Engineer: The target is a cold-shock protein from Alphaproteobacteria: MKYFGTVNSFDIDKGRGSIKPETGGENLAFEKSAMSWDSKVTPPTVGQRLSYEVGTKDEKPCALNLETI

The starting binder is an antibody Fv, numbered sequentially along each chain: VH: QVQLVQSGAEVKKPGASVKVSCKASGYLFLLFPLHWVRQAPGQGLEWMGRIFPLKDTTKYAPRLQDRVTMTRDTSTSTVYMELSSLRSEDTAVYYCARLNDSSFGPNDYWGQGTTVTVSS VL: DVVMTQSPLSLPVTLGQPASISCKSSQSLLDEKDDNKLNWFQQRPGQSPRRLIYEGSNRDSGVPDRFSGSGSGTDFTLKISRVEAEDVGVYYCMQLRHFPLTFGQGTRLEIK

Here is the predicted structure of the unmutated complex.
Amino acid sequence: MKYFGTVNSFDIDKGRGSIKPETGGENLAFEKSAMSWDSKVTPPTVGQRLSYEVGTKDEKPCALNLETI
Amino acid sequence: QVQLVQSGAEVKKPGASVKVSCKASGYLFLLFPLHWVRQAPGQGLEWMGRIFPLKDTTKYAPRLQDRVTMTRDTSTSTVYMELSSLRSEDTAVYYCARLNDSSFGPNDYWGQGTTVTVSS
Amino acid sequence: DVVMTQSPLSLPVTLGQPASISCKSSQSLLDEKDDNKLNWFQQRPGQSPRRLIYEGSNRDSGVPDRFSGSGSGTDFTLKISRVEAEDVGVYYCMQLRHFPLTFGQGTRLEIK
Repeated sequence: MKYFGTVNSFDIDKGRGSIKPETGGENLAFEKSAMSWDSKVTPPTVGQRLSYEVGTKDEKPCALNLETI
Repeated sequence: QVQLVQSGAEVKKPGASVKVSCKASGYLFLLFPLHWVRQAPGQGLEWMGRIFPLKDTTKYAPRLQDRVTMTRDTSTSTVYMELSSLRSEDTAVYYCARLNDSSFGPNDYWGQGTTVTVSS
Repeated sequence: DVVMTQSPLSLPVTLGQPASISCKSSQSLLDEKDDNKLNWFQQRPGQSPRRLIYEGSNRDSGVPDRFSGSGSGTDFTLKISRVEAEDVGVYYCMQLRHFPLTFGQGTRLEIK
């Protein structure tokens, strides 16, 4: 299932961020390994719209398979 | 809005069991562990255990593991904590909580608490 | 079990003055990602606990900036720069690094 949201935060040093879902509700964490592009070349910017899937890691919900649109 | 709504107060005799419910709403219930924490009158907080609803897996504090059982009902987004062989020292307020230890995860939320009184 | 030791256990403070609460753990709370798995909670009289600080130093949304957390590994501090009447309550540290999860004993903050 593909969802859409905007980047809420990204910490380039830790390689971690969060997404604000367009459907509302709580922000969702992601790690740079979930991105389909190189964050060092093109870091996610606050407000950037992305597509993603919802999964879990370490018993926590997270965004996976992030793609630019 | 995230809400955790717990069942009402209980009065029990020693040796009985109590089962407290915690109904979750406003978030993806399956994807977050729910924890149980209790607080005896005038005392601090004691972690009892947690359940992860997606996999129906539990972890219990070793001091309680022989007496505590945590279960969930996915159709009602509800978790249950059952404590058996009750003693007077089990008198406490019992909280369910969604706890998160990550900078990028969502906030914590606590239920309103359920008072369980164990008296003879 | 990891023992979490808070000091002081009772903290009377004059309005507008700073307050400082220490929390020491018997084992390091750093995880493999170098995040400190230590949270601070406030419990106002008659209420459920509320998280103030996560991962040692990060303030939760809606928490006033007069609250700050510092420290790493085994030694952590919660500070309130200027105590207000609404800060009355009990403050707990909690470690989330080691099984079972454990709390400090609590620090009761009161206005003199």

Where does it sit?

Analyst: Across several strands and their loops. Heavy R50, R98 and D101 form salt bridges with target E59, E26 and K60, respectively, while light D35 pairs with target K14 and R16. Hydrophobic heavy-chain residues rest around target T56, P61, G17 and A29. All structures and effects here come from a prediction model, and real binding may differ.

Engineer: Are heavy L31E, R50F and F52R with light D35Y expected to increase affinity?

Analyst: No, a large decrease is expected. In the parent sequence, meaning the best design so far, heavy L31 and F52 supply packing, and heavy R50 and light D35 supply salt bridges. The variant cannot be placed reliably, so its contacts are unknown.

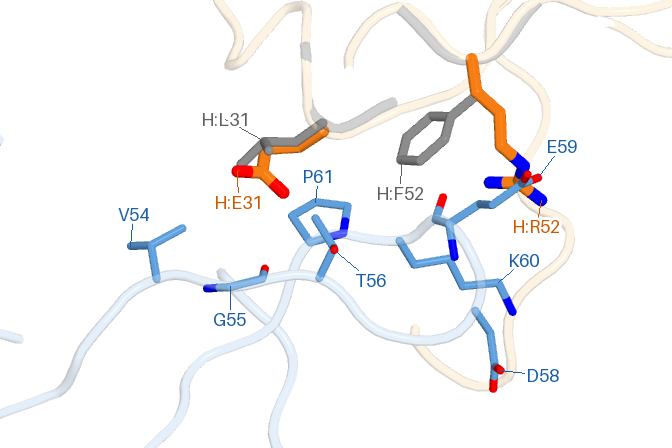
Heavy L31E and F52R overlaid on the parent pose near target T56, E59 and P61, with old side chains gray, new ones orange and target residues blue. Dashes in these pictures mark polar contacts in a single prediction; a bond that most other predictions lack is treated as absent in the text.

Engineer: Would heavy L31W, R98H and P106K with light D35Y be worth keeping?

Analyst: No, predicted binding declines sharply, again without a dependable pose. Heavy R98 and light D35 give up the charges that pair with target E26, K14 and R16, which may contribute.

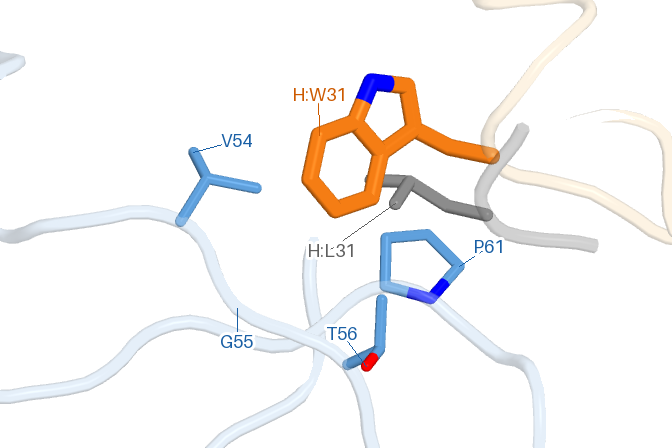
Heavy L31W beside target V54, T56 and P61.

Engineer: True or false: heavy P33S, F104V and P106E with light K33Y change binding very little.

Analyst: True, as modelled. Heavy S33 hydrogen-bonds to target E59, and light Y33 trades a salt bridge with target E31 for contacts with K14 and R16. Heavy V104 keeps target A29 but exchanges R16 and G17 for S18, while heavy E106 only grazes target E26. Gains and losses may cancel, and the parent sequence stays.

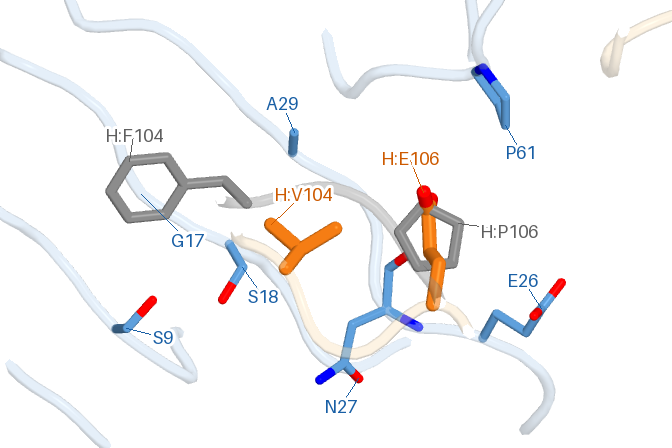
Heavy F104V and P106E near target S18, E26 and A29.

Engineer: Is binding increased, decreased or unchanged by heavy R50L, F104Y and Y109D with light D35N?

Analyst: Greatly decreased, in the prediction. No trustworthy pose emerges, but neutral residues at heavy 50 and light 35 cannot keep the salt bridges to target E59, K14 and R16.

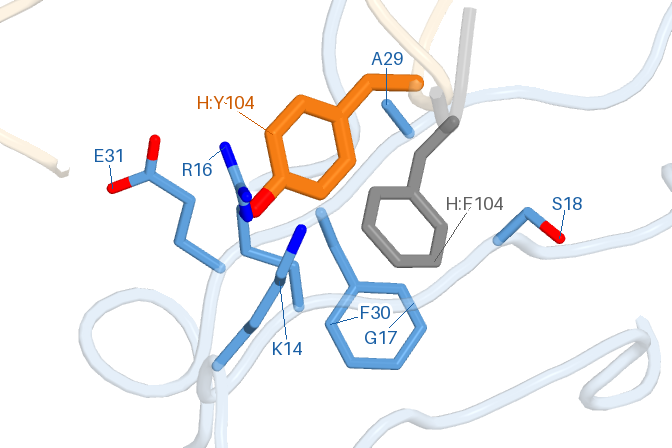
Heavy F104Y overlaid on the parent pose near target R16, G17 and A29.

Engineer: Is binding lower or higher after heavy N100Y?

Analyst: Predicted binding is higher. The asparagine in CDR-H3 hardly reaches target K60, whereas tyrosine lies against it, plausibly because a broad ring suits lysine's long hydrocarbon stem. This variant becomes the parent sequence.

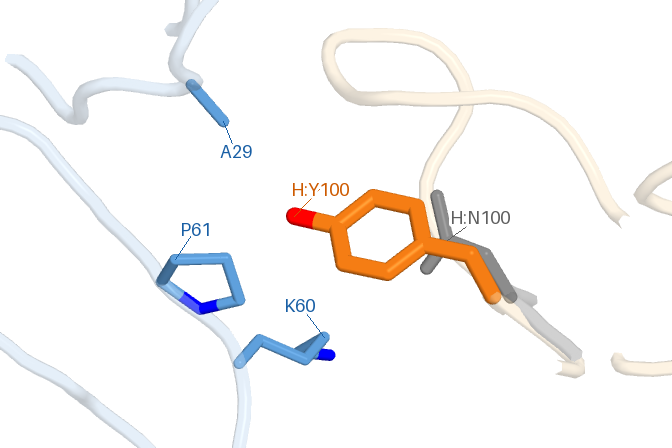
Heavy N100Y with target A29, K60 and P61.

Engineer: Where does a variant with heavy L31T, P33K, D101Y and P106S land relative to the parent sequence?

Analyst: Below it in predicted binding. Heavy T31 preserves the leucine's contacts, heavy K33 adds a salt bridge to target E59, and heavy S106 hydrogen-bonds to target E26. However, the bridges from heavy D101 to target K60 and from light K33 to target E31 disappear, perhaps outweighing those gains.

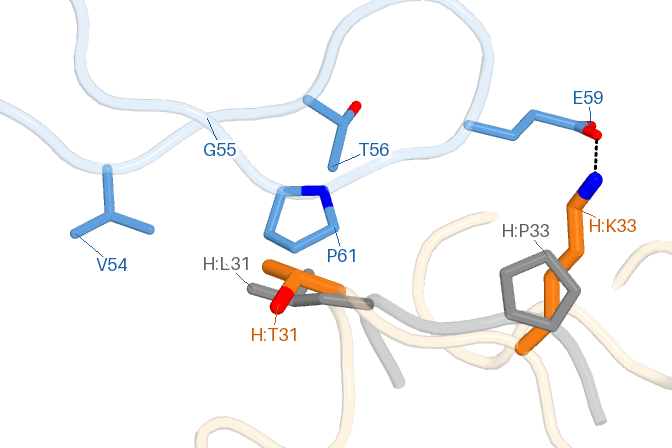
Heavy L31T and P33K near target T56, E59 and P61.

Engineer: Should heavy P33D and F104V raise affinity?

Analyst: No, a decrease is expected. Heavy D33 puts a negative charge beside target E59, where proline provides packing, so repulsion is likely. The smaller heavy V104 also loses target D11 and R16, though it contacts G17 and A29.

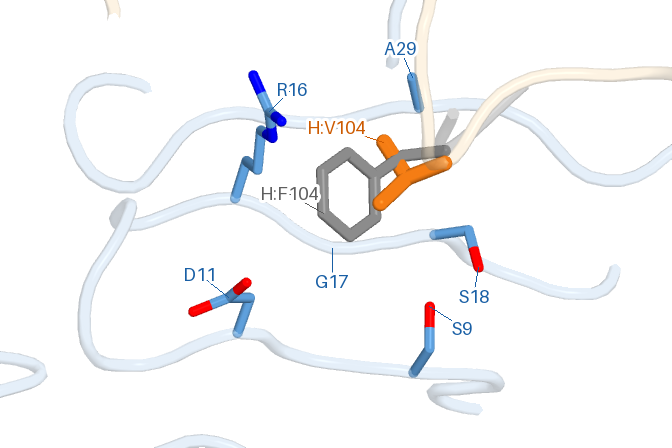
Heavy F104V among target D11, R16, G17 and A29.

Engineer: Would it pay to adopt heavy Y27G, P106G and Y109W with light D35R?

Analyst: No, computed binding declines and the pose shifts. Light R35 sets a positive charge near target R16, probably turning attraction into repulsion. The three new heavy-chain residues make little or no contact.

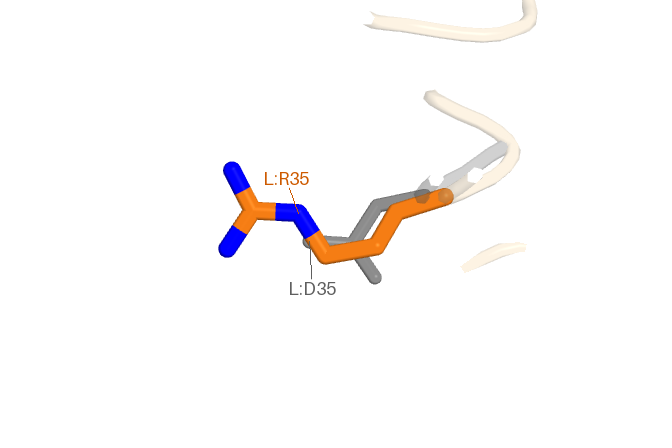
Light D35R, with the old binder overlaid on the new pose.

Engineer: True or false: heavy P33N, F104Y and P106G with light N58K leave binding much the same.

Analyst: False; predicted binding deteriorates greatly. Heavy Y104 hydrogen-bonds to target R16, but replacing the two prolines loosens packing against target E59 and E26. Light 58 stays out of contact. These modest changes do not fully explain so large a drop.

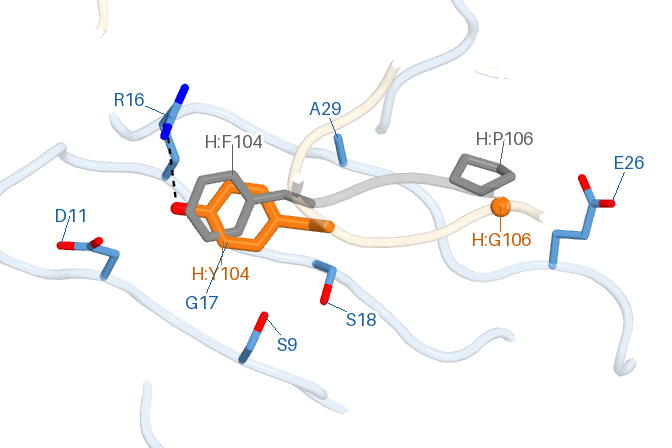
Heavy F104Y and P106G near target R16, S18 and E26.

Engineer: How would you classify the effect of heavy R50Y and S103K on binding?

Analyst: As a predicted increase. Heavy Y50, in CDR-H2, replaces the salt bridge to target E59 with a hydrogen bond and packing, and heavy T57 gains a hydrogen bond to the same glutamate. Heavy 103 has no stable contact before or after, though neither replacement is tested alone. Both enter the parent sequence.

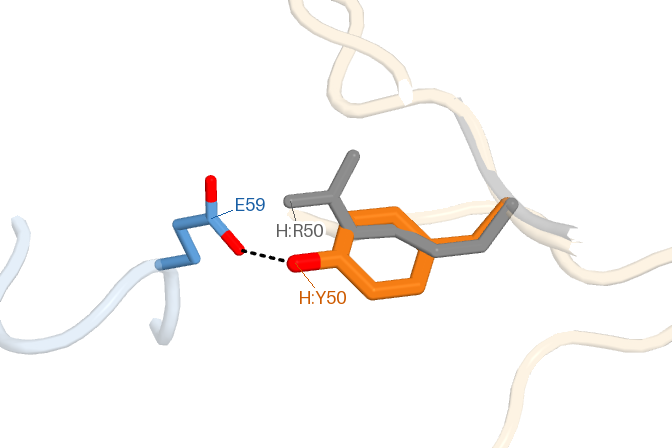
Heavy R50Y beside target E59.

Engineer: Is binding lower or higher with heavy P33Q, Y50R and F104Y plus light K33Y?

Analyst: Higher, as modelled, and all four carry forward. Heavy Q33 hydrogen-bonds to the backbone of target E59, heavy R50 restores its salt bridge, and heavy Y104 retains target R16, G17 and A29. Light Y33 gives up the bridge to target E31 but makes a backbone hydrogen bond with K14 and rests against R16. A neutral ring may suit that positive patch better than lysine.

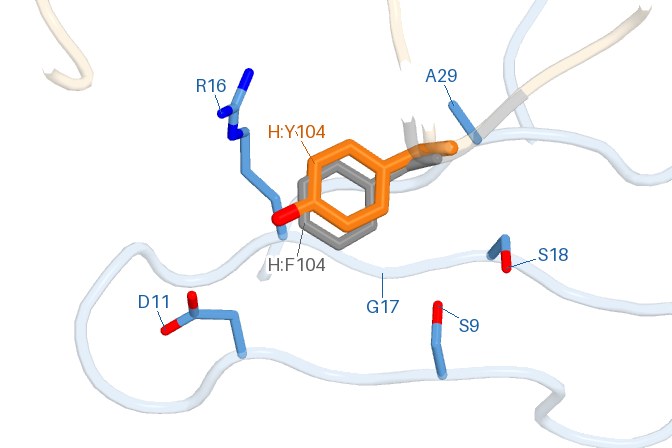
Heavy F104Y among target R16, G17, S18 and A29.

Engineer: Where does heavy F52R with light Y33L land against that parent sequence?

Analyst: Far below it in predicted binding. Heavy R52 gains a salt bridge to target E59 but loses T56, while heavy Q33, R50 and T57 all lose their bonds to that glutamate. The new arginine may displace an established network. Light L33 also barely reaches target K14 and R16.

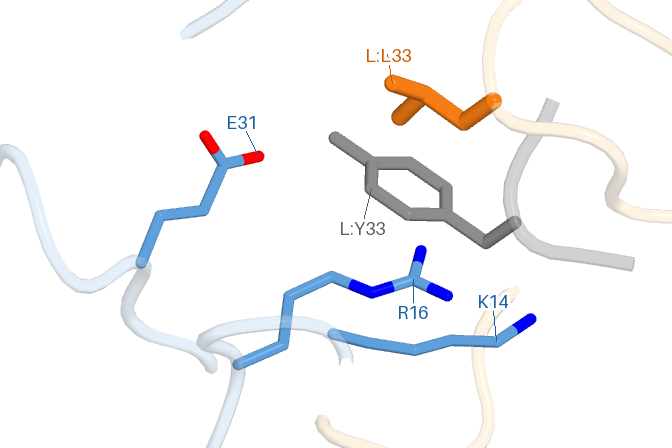
Light Y33L near target K14, R16 and E31.

Engineer: Is heavy D56G expected to increase affinity?

Analyst: No, essentially no change is expected. Neither residue at this CDR-H2 position makes lasting contact with the target, and the parent sequence keeps its aspartate.

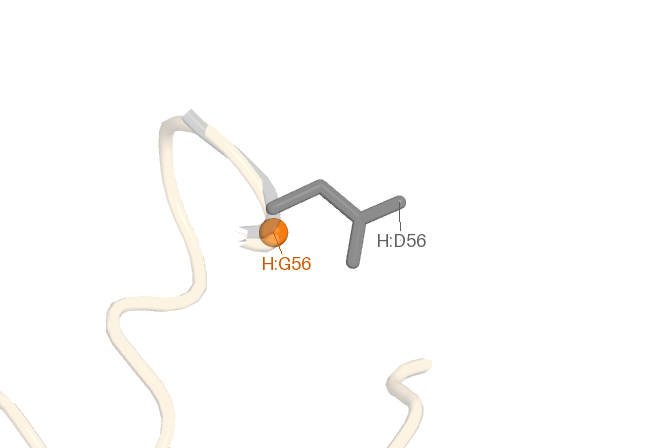
A close-up of heavy D56G.

Engineer: Would heavy L28M, F32Y, Y100N and P106G be worth keeping?

Analyst: Yes, predicted binding improves, making this the parent sequence. Heavy M28 remains peripheral, and heavy Y32 keeps a ring against target P61. Heavy N100 surrenders the tyrosine's packing on target K60 and P61, so that earlier gain appears dispensable here. Heavy G106 only brushes target E26, but neighbouring heavy N107 gains a backbone hydrogen bond to it. Glycine's flexibility might permit this, although the same replacement appears in two poorer variants and cannot take the credit alone.

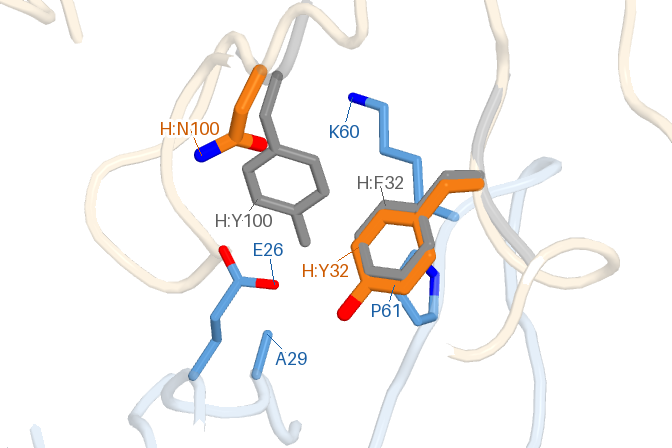
Heavy F32Y and Y100N near target E26, K60 and P61.

Engineer: True or false: heavy F52G and D101S make little difference to binding.

Analyst: False; modelled binding falls steeply. Glycine removes the ring lying against target T56 and E59, and serine loses the salt bridge to target K60. Heavy R50 also loses its bridge to target E59, and new contacts with that glutamate apparently fail to compensate.

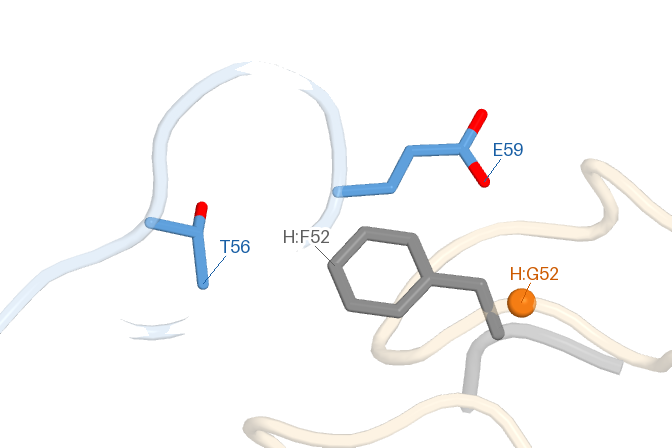
Heavy F52G beside target T56 and E59.

Engineer: Classify binding after heavy L31F, F52Q and Y104R with light D35S: increased, decreased or unchanged?

Analyst: Greatly decreased, by prediction, with no reliable pose. Two packing rings go, along with the acidic partner of target R16. Heavy R104 could also bring a positive charge toward that arginine, though its placement is unknown.

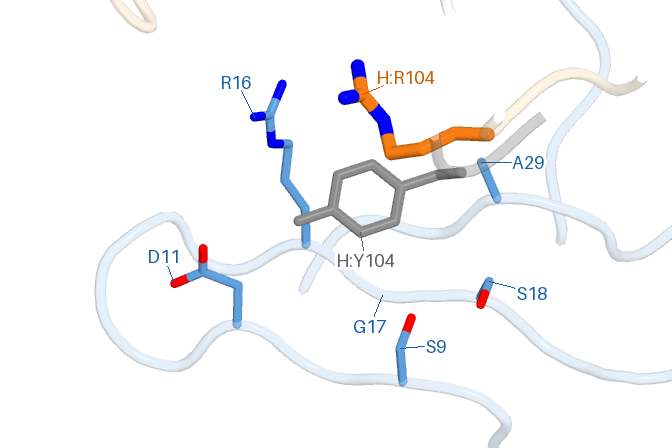
Heavy Y104R with target D11, R16, S18 and A29.

Engineer: Is binding lower or higher after heavy Y104Q?

Analyst: Predicted binding is lower. Tyrosine spans target R16, G17, S18 and A29, whereas glutamine keeps only A29. This lone replacement suggests that a broad ring covers these strands better than a flexible polar side chain.

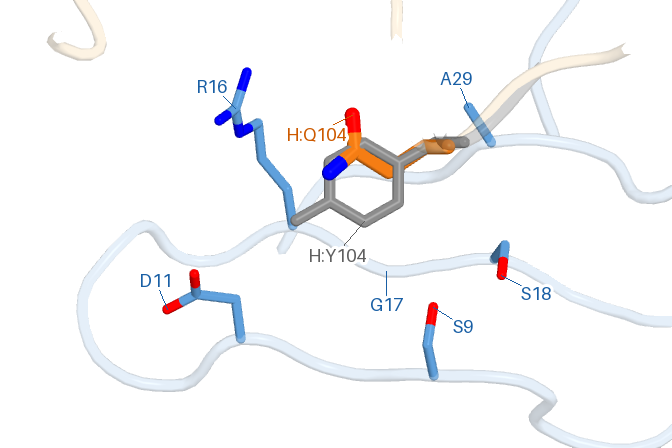
Heavy Y104Q among target R16, G17, S18 and A29.

Engineer: Which design comes out best overall?

Analyst: The one that differs from the start by heavy L28M, F32Y, P33Q, S103K, F104Y and P106G, plus light K33Y. Its predicted binding is far better than the starting design's, and its interface is modelled with confidence: VH: QVQLVQSGAEVKKPGASVKVSCKASGYMFLLYQLHWVRQAPGQGLEWMGRIFPLKDTTKYAPRLQDRVTMTRDTSTSTVYMELSSLRSEDTAVYYCARLNDSKYGGNDYWGQGTTVTVSS VL: DVVMTQSPLSLPVTLGQPASISCKSSQSLLDEYDDNKLNWFQQRPGQSPRRLIYEGSNRDSGVPDRFSGSGSGTDFTLKISRVEAEDVGVYYCMQLRHFPLTFGQGTRLEIK

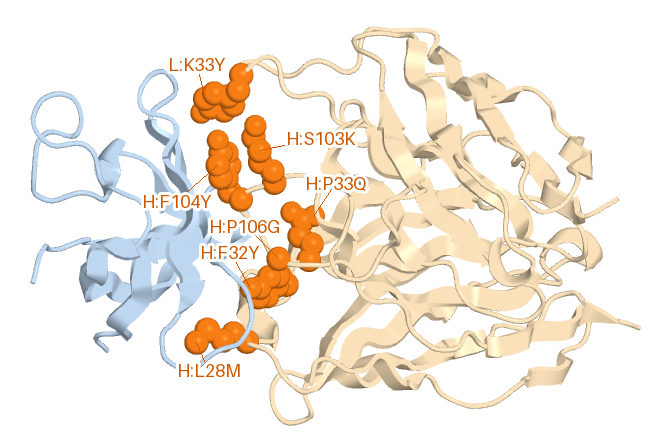
The final complex, with the target pale blue, the binder pale orange and side chains that differ from the start as orange spheres.

Engineer: What does this target want from a binder?

Analyst: The predictions favor aromatic packing surrounded by complementary charges. Heavy 104 suits a ring across target R16, G17, S18 and A29, although valine is tolerated in one combination. Heavy F52 covers target T56 and E59, heavy L31 and Y32 meet target P61, and light Y33 lies against target K14 and R16.

Acidic residues are favored at light 35 and heavy 101, facing target R16 and K60. Heavy R98 pairs with target E26, while heavy Q33, R50 and T57 bond to target E59. Tyrosine also serves at heavy 50.

The predictions argue against placing like charges beside target E59 or R16, and against giving up heavy F52, heavy D101 or light D35. Every variant replacing one of those three fares worse, though always alongside other replacements, so their individual importance remains an inference.